Engineer: The target is a bacterial methyltransferase small domain-containing protein, and its site mixes hydrophobic patches with charged loops and strands. A binder has to cover the greasy parts without burying charges that lack partners.

The target sequence is: MTTPEAPRPDGETLDEFYHGRIRVLQKKKGYRFSVDAPLLADFIRTRAGDEALELGAGNGIISILLSVKPFKRVTAVEIQAGLADLAERNVALNGLGERIEIVRADLRAYEPGRRFDLVFSNPPYIPKSTGFLSRSNEKSAAKHELHGDIRDFLEKTAAWLKPGGRACFIYPEKRRADFARAADCQGFRILRFRQVLPRASAPANLFLVELGLAGGLGAAAGNIAAVTTAGGGAPEVMPPLVLFAPDGKYTEEAEAVFSGP

The starting nanobody is: EVQLVESGGRLVRTGGSLRLSCAASGRTFSKYHMGWFRQAPGKEREVVAAISWRGDREWHADFVKGRFTISRDNAKNTVYLQMNSLKPEDTAVYYCAAGKLWSEFADWWQYWGQGTQVTVSS

Folding the sequences together gives this model.
Amino acid sequence: MTTPEAPRPDGETLDEFYHGRIRVLQKKKGYRFSVDAPLLADFIRTRAGDEALELGAGNGIISILLSVKPFKRVTAVEIQAGLADLAERNVALNGLGERIEIVRADLRAYEPGRRFDLVFSNPPYIPKSTGFLSRSNEKSAAKHELHGDIRDFLEKTAAWLKPGGRACFIYPEKRRADFARAADCQGFRILRFRQVLPRASAPANLFLVELGLAGGLGAAAGNIAAVTTAGGGAPEVMPPLVLFAPDGKYTEEAEAVFSGP
Amino acid sequence: EVQLVESGGRLVRTGGSLRLSCAASGRTFSKYHMGWFRQAPGKEREVVAAISWRGDREWHADFVKGRFTISRDNAKNTVYLQMNSLKPEDTAVYYCAAGKLWSEFADWWQYWGQGTQVTVSS
Repeated sequence: MTTPEAPRPDGETLDEFYHGRIRVLQKKKGYRFSVDAPLLADFIRTRAGDEALELGAGNGIISILLSVKPFKRVTAVEIQAGLADLAERNVALNGLGERIEIVRADLRAYEPGRRFDLVFSNPPYIPKSTGFLSRSNEKSAAKHELHGDIRDFLEKTAAWLKPGGRACFIYPEKRRADFARAADCQGFRILRFRQVLPRASAPANLFLVELGLAGGLGAAAGNIAAVTTAGGGAPEVMPPLVLFAPDGKYTEEAEAVFSGP
Repeated sequence: EVQLVESGGRLVRTGGSLRLSCAASGRTFSKYHMGWFRQAPGKEREVVAAISWRGDREWHADFVKGRFTISRDNAKNTVYLQMNSLKPEDTAVYYCAAGKLWSEFADWWQYWGQGTQVTVSS
């Protein structure tokens, strides 16, 4: 921690999060639009013993922001070499090498050799077979081929999640039906749900969701203490997160999310 | 509390160039990300480009990459959009926006100008 910070390569910025507790290198050009990372990191509920998997690490920001919460270890998978290298540098910059491992791999082919207590992801929005122009667009098709689609993310989540584990996602509200179909195909049920609204009177732009596998908790030979009411109970629908008050300032809750614990 | 006024929109021919300006008034201009959005008739308002509050990060939509460049001059409280190689599909009302959140969602931006019309003829 006392090592002087090396000069940044040209084309990167050093950004601070959580009042300077977290520092992250990001690209100057093509800087991703998103407040998704702090929103997802805040939404995730962790336990000190959690072994977690992130699908699509990007520059590592979600796992790094999550580090203010207890967990044992995160494995974060990223297919793009440049982003994986940046994520490794960001993990090192924050002194998190013992808690966060970056793996350069295609998540569709990655075989971790074990299952996880927690899986999380901010998947890229990639139009699948909807809309003729998006399907035929070379750029959209290249992104789909590179990253996969939401079905791939949820399929691999189901494959790598422990029975009784949970998975957390942030995703566009206008694509909720696509997400729900993919989740249903894998046997997921909703444990927790939260919409993100810009203002109390506005439609939601994003949702946050926590999933569990239906029947993932054995009622018989496993741990009887994990028995759920009526085989699963009702999901927890959280009050929406409203970002702005009428005066244009952050709401108190939004401010707390962006400031961190 | 931030007031934004766009200027520079006009009729240009296909292939032409145009520079939009957005003058901000208010004491906190340098604390906001700035963006350019556009809206064609019957379409949703879409983000064209954005620049961070310090001016050290920028983003451009893929449909304008290589053609449009956002910049800002915090000393003059002004943000610009240089538009080159204009196409008829660039015809729209262009809006300047200021916000504390770096977002593709128009309704997450807090302050807006009245817009300036850009028309690209064939």

Analyst: Every structure and binding outcome here is computed, not measured. Residues are numbered sequentially along each chain, without an antibody scheme. Each variant is compared with the parent, the best design so far.

Engineer: Binder Glu58, in CDR2, hydrogen-bonds backbone to backbone with target Lys28 and touches Lys29. Binder Leu101, in CDR3, lies against target Val35, Phe244, Tyr250 and Phe258. Should Glu58→Thr with Leu101→Tyr go into affinity maturation?

Analyst: No; predicted binding falls sharply, so the parent stays. No reliable complex emerges. Tyrosine's hydroxyl may suit that hydrophobic patch poorly, but either swap could be responsible.

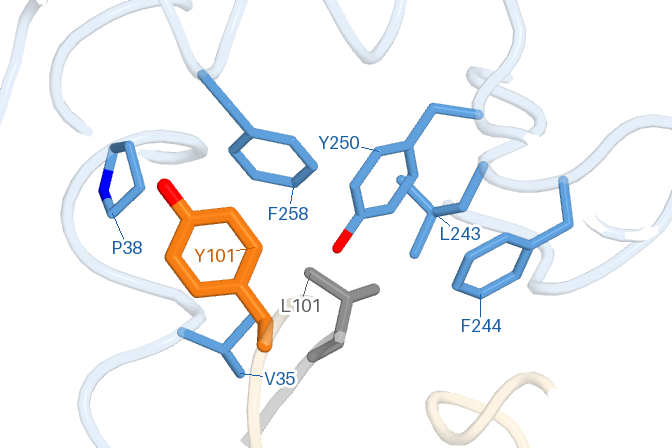
Leu101→Tyr is shown near target Val35, Phe244 and Phe258, with the old side chain gray, the new one orange and target residues blue. Dashes in these pictures mark polar contacts in a single prediction; the text follows the consensus of the predictions, so the two can differ.

Engineer: Binder Arg57 forms a salt bridge with target Asp15 and touches Thr13, Lys28 and Tyr31. Binder Phe105 rests on target Asn205 and Leu206. Suppose Arg57→Gly and Phe105→Leu are introduced. What happens?

Analyst: Binding is expected to weaken greatly, and the binder's placement is uncertain. Glycine cannot make the salt bridge and leucine offers less packing surface, so both may contribute.

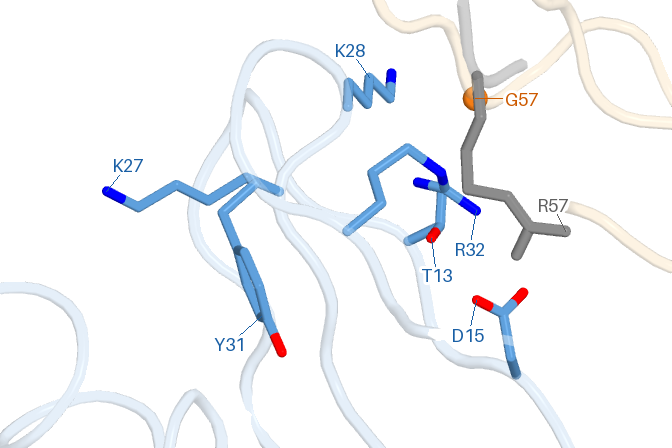
Arg57→Gly is shown with target Thr13, Asp15, Lys28 and Tyr31.

Engineer: Binder Glu104 touches target Phe33. Binder Trp108 sits among target Val35, Val196, Pro198, Leu206 and Leu243, hydrogen-bonding to Asn205. Does Glu104→Gln with Trp108→Tyr tend to improve or spoil binding?

Analyst: The pair tends to spoil it severely in the predictions. One swap removes a charge and the other shrinks a ring system, but without a dependable structure, neither can be singled out.

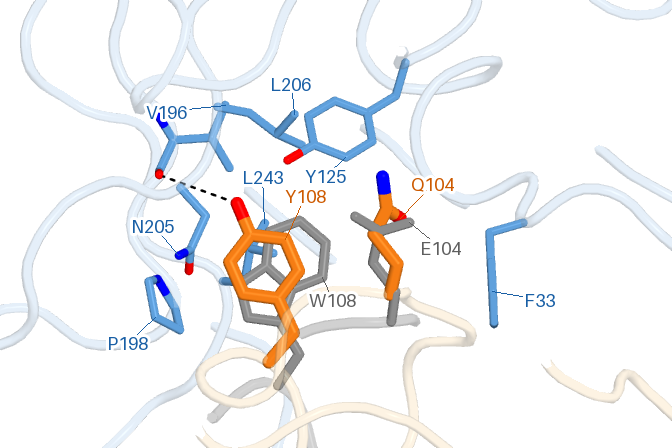
Trp108→Tyr and Glu104→Gln appear with target Phe33, Val196 and Asn205.

Engineer: Binder Trp59 also touches target Phe33, while binder Arg57 pairs with target Asp15. Does Arg57→Leu with Trp59→Val disrupt association?

Analyst: Yes, modelled association is badly disrupted, leaving no trustworthy contacts. Aliphatic side chains may be poor substitutes for CDR2's charge pair and broad ring.

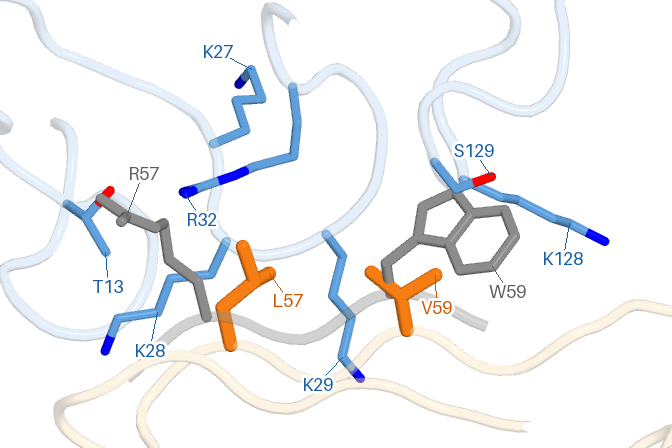
Arg57→Leu and Trp59→Val appear with target Thr13, Lys28 and Arg32.

Engineer: Binder Ser103 only grazes target Phe33, which binder Glu104 leans on. Classify Ser103→Asp with Glu104→Asp as affinity-enhancing, affinity-reducing or neutral.

Analyst: Strongly affinity-reducing, by prediction, with no settled binding geometry. Adjacent short carboxylates may be costly to strip of water beside an aromatic ring.

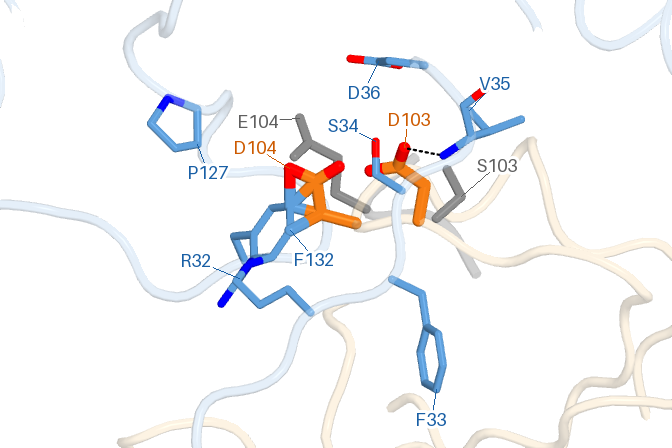
Glu104→Asp and Ser103→Asp are drawn with target Arg32, Phe33 and Asp36.

Engineer: Binder Trp102 covers target Tyr31 and Phe33, sharing the latter with binder Glu104. Should Trp102→Lys with Glu104→Phe go forward?

Analyst: No; the pair seems to undermine computed binding heavily, and no clear arrangement results. Lysine probably forfeits aromatic packing that a ring further along the loop cannot restore.

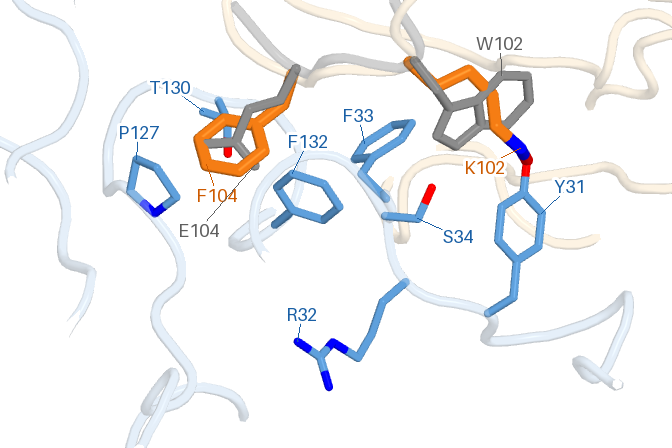
Trp102→Lys and Glu104→Phe are shown with target Tyr31, Arg32 and Phe33.

Engineer: Binder Glu58 runs along target Lys28 and Lys29, and binder Leu101 meets the patch around target Val35 and Phe258. Suppose the swaps are Glu58→Tyr and Leu101→Ile. What happens?

Analyst: Predicted binding weakens, so the starting design remains the parent. Tyr58 keeps the backbone bond and adds one to target Gly30, while Ile101 keeps leucine's partners. However, the binder shifts: its Ala50, Trp59 and Glu104 leave target Phe33, and Trp59 meets target Tyr31. That lost packing may outweigh the gains.

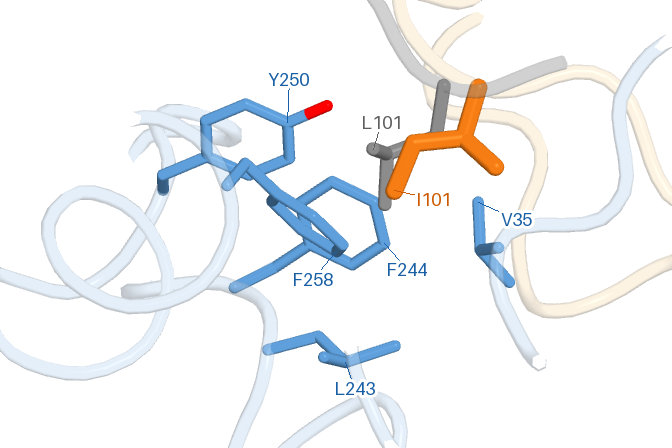
Leu101→Ile is shown among target Val35, Phe244, Tyr250 and Phe258.

Engineer: Binder Glu104 contacts target Phe33, and binder Phe105 contacts target Asn205 and Leu206. Does Glu104→Asp with Phe105→Tyr tend to help or harm?

Analyst: It tends to harm predicted binding greatly. Both swaps are conservative, and there is no reliable interface to explain so large a drop.

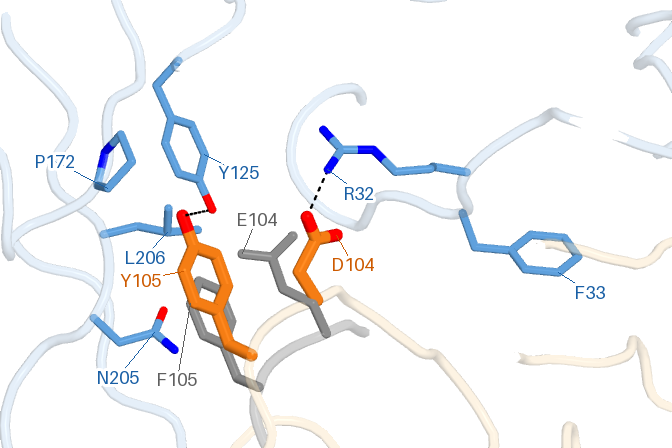
Phe105→Tyr and Glu104→Asp appear with target Phe33, Asn205 and Leu206.

Engineer: Take binder Arg57, paired with target Asp15, and binder Trp59, on target Phe33. Does Arg57→Asn with Trp59→Val disrupt association?

Analyst: Yes, severe disruption is predicted, with no convincing complex. Asparagine is polar but short and uncharged, so the missing salt bridge may matter. Valine accompanies both this swap and the leucine one, though, and could explain both losses.

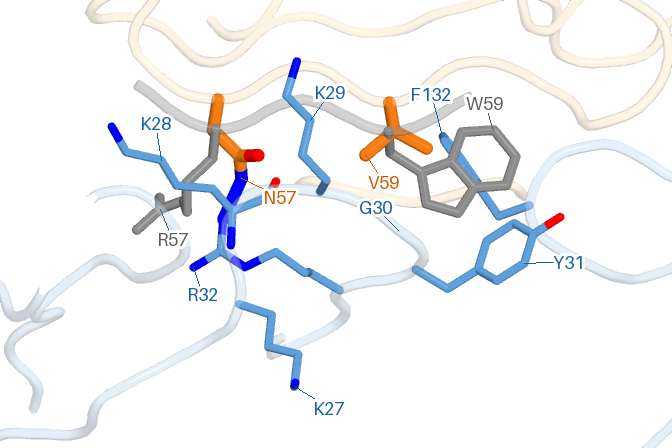
Arg57→Asn and Trp59→Val are drawn with target Lys28, Tyr31 and Arg32.

Engineer: Binder Ser103 brushes target Phe33. Binder Asp107 rests on target Pro198 and hydrogen-bonds through its backbone to Arg199. How would you classify Ser103→Arg with Asp107→Gln?

Analyst: As sharply reducing predicted affinity. The new contacts are uncertain, but arginine may be too bulky for serine's place, or losing a negative charge near target Arg199 may hurt.

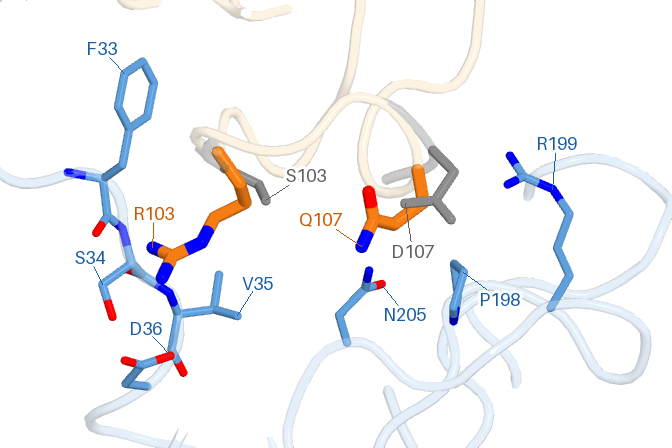
Asp107→Gln and Ser103→Arg are laid onto the parent's pose, with target Phe33, Pro198 and Arg199.

Engineer: Binder Phe105 and Trp108 both press on target Asn205 and Leu206, with Trp108 also reaching Val196 and Leu243. Should Phe105→Trp with Trp108→Glu enter affinity maturation?

Analyst: No; computed binding is far poorer, and the binder finds no dependable position. Glutamate would put a charge among largely hydrophobic neighbours, a likely penalty, and the larger ring at 105 might add crowding.

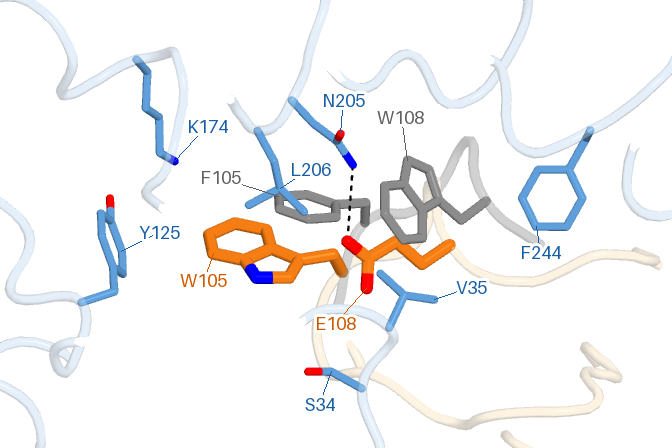
Trp108→Glu and Phe105→Trp are shown with target Val35, Asn205 and Leu206.

Engineer: Binder Glu104 sits on target Phe33, and binder Asp107 by target Pro198 and Arg199. Suppose Glu104→Trp and Asp107→Trp are introduced. What follows?

Analyst: Much weaker binding is expected, with no credible geometry. The bulky rings may not fit, or the loop may need its acidic groups.

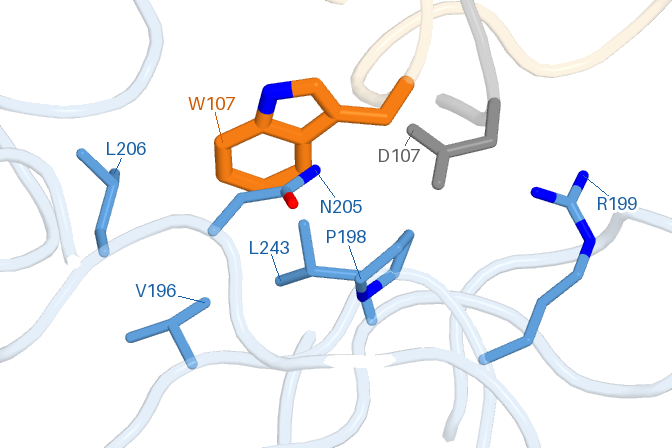
Asp107→Trp appears with target Val196, Pro198 and Arg199.

Engineer: Binder His33, in CDR1, has no lasting target contact. Binder Trp108 occupies the pocket around target Val196, Asn205 and Leu206. Does His33→Glu with Trp108→Tyr tend to improve or spoil binding?

Analyst: It tends to improve predicted binding greatly, and this variant becomes the parent. Binder Glu33 forms a salt bridge with target Arg32. Tyr108 keeps most of the pocket packing and hydrogen-bonds to the backbone of target Val196, Asn205 and Leu206.

The binder shifts, bringing its Arg57 against target Gln26 and Lys27 and near the like charge of Arg32. Binder Ala50 and Trp59 lose target Phe33, and binder Leu101 loses target Phe244. The new polar bonds plausibly outweigh these costs. Since Trp108→Tyr fares badly alongside Glu104→Gln, its companion swap appears to matter, but neither change is isolated.

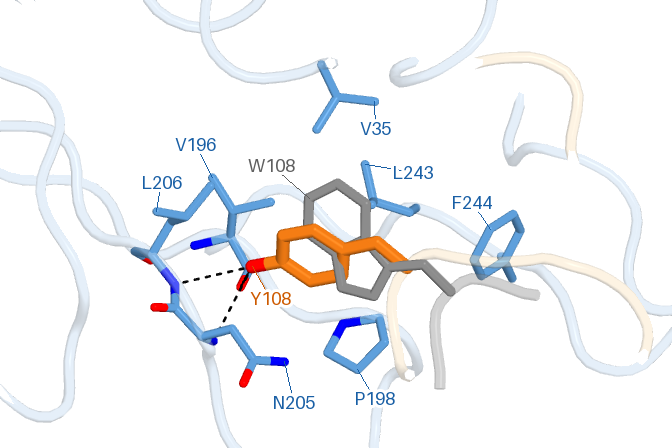
Trp108→Tyr is shown among target Val196, Pro198, Asn205 and Leu206.

Engineer: In this parent, binder Ser52 has no consistent partner, and binder Leu101 touches target Val35 and Phe258. Does Ser52→Asn with Leu101→Trp disrupt association?

Analyst: No, modelled association is promoted, and both swaps carry forward. Trp101 keeps those contacts and adds target Phe17, Phe33 and Pro38, suggesting that the larger ring fills the hydrophobic patch better. Asn52 only skims target Thr13 and Asp15, but binder Arg54 gains a salt bridge to Asp15, which may also help. Binder Asp56 loses target Thr13.

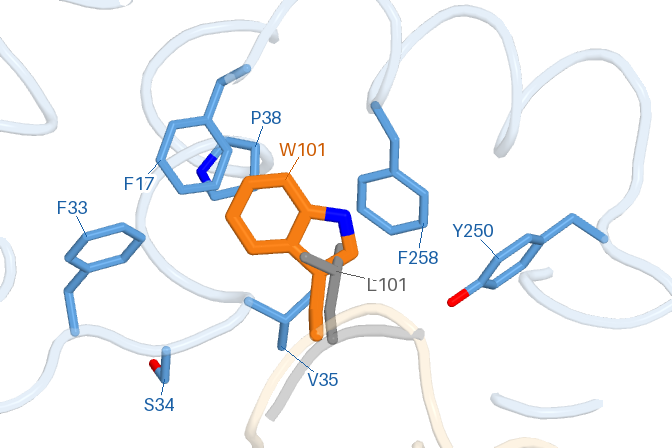
Leu101→Trp is drawn with target Phe17, Phe33, Val35, Pro38 and Phe258.

Engineer: Binder Ile51 makes no persistent contact, while binder Arg54 now pairs with target Asp15. Classify Ile51→Leu with Arg54→Lys.

Analyst: Affinity-enhancing in the predictions, so it becomes the parent. Leu51 just brushes target Arg32, and Lys54 gives up the salt bridge. Binder Asp56 regains target Thr13, binder Gln110 reaches target Tyr250, and binder Arg57 leaves target Lys27. The swapped residues' own contacts don't explain the gain; CDR2 may be settling differently.

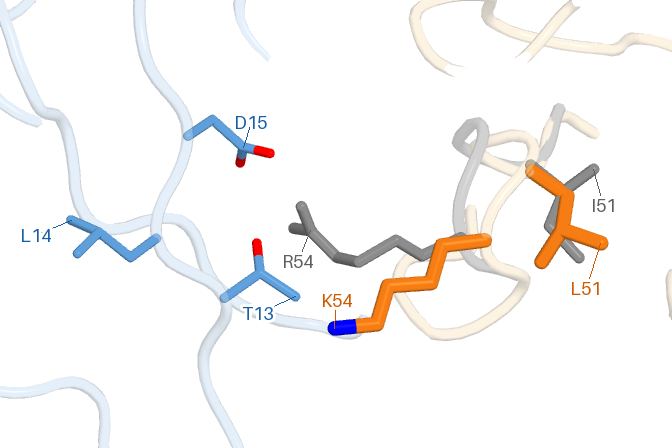
Arg54→Lys and Ile51→Leu appear with target Thr13, Leu14 and Asp15.

Engineer: Which design ranks highest overall?

Analyst: That one, which carries His33→Glu, Ile51→Leu, Ser52→Asn, Arg54→Lys, Leu101→Trp and Trp108→Tyr. Its predicted binding is far better than the start's, and its interface is confidently modelled.

Its sequence is: EVQLVESGGRLVRTGGSLRLSCAASGRTFSKYEMGWFRQAPGKEREVVAALNWKGDREWHADFVKGRFTISRDNAKNTVYLQMNSLKPEDTAVYYCAAGKWWSEFADYWQYWGQGTQVTVSS

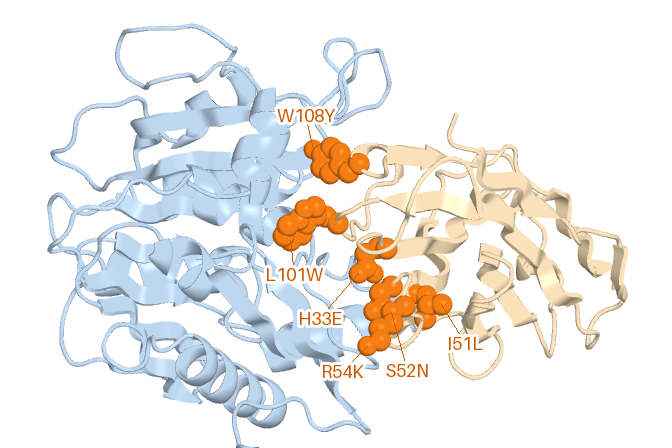
The whole final complex shows the target in pale blue and the binder in pale orange, with side chains that differ from the start as orange spheres.

Engineer: What does this target want from a binder?

Analyst: The predictions favor an aromatic CDR3. Binder Trp101 spans the patch lined by target Phe17, Phe33, Val35 and Phe258, and binder Tyr108 combines packing with hydrogen bonds to the target backbone at Val196, Asn205 and Leu206. Between them, binder Trp102 lies on target Arg32 and Ser34, and binder Phe105 on target Pro172, Asn205 and Leu206.

Around those rings, they favor complementary charges: binder Glu33, Glu44, Arg57, Glu58 and Lys100 pair with target Arg32, Lys174, Asp15, Lys29 and Glu255, respectively.

They disfavor variants that put a charge at binder position 102, 103 or 108, or that replace Arg57, Trp59, Glu104, Phe105 or Asp107. Because every swap comes paired with another, these are cautions about combinations, and the share of any single swap remains an inference.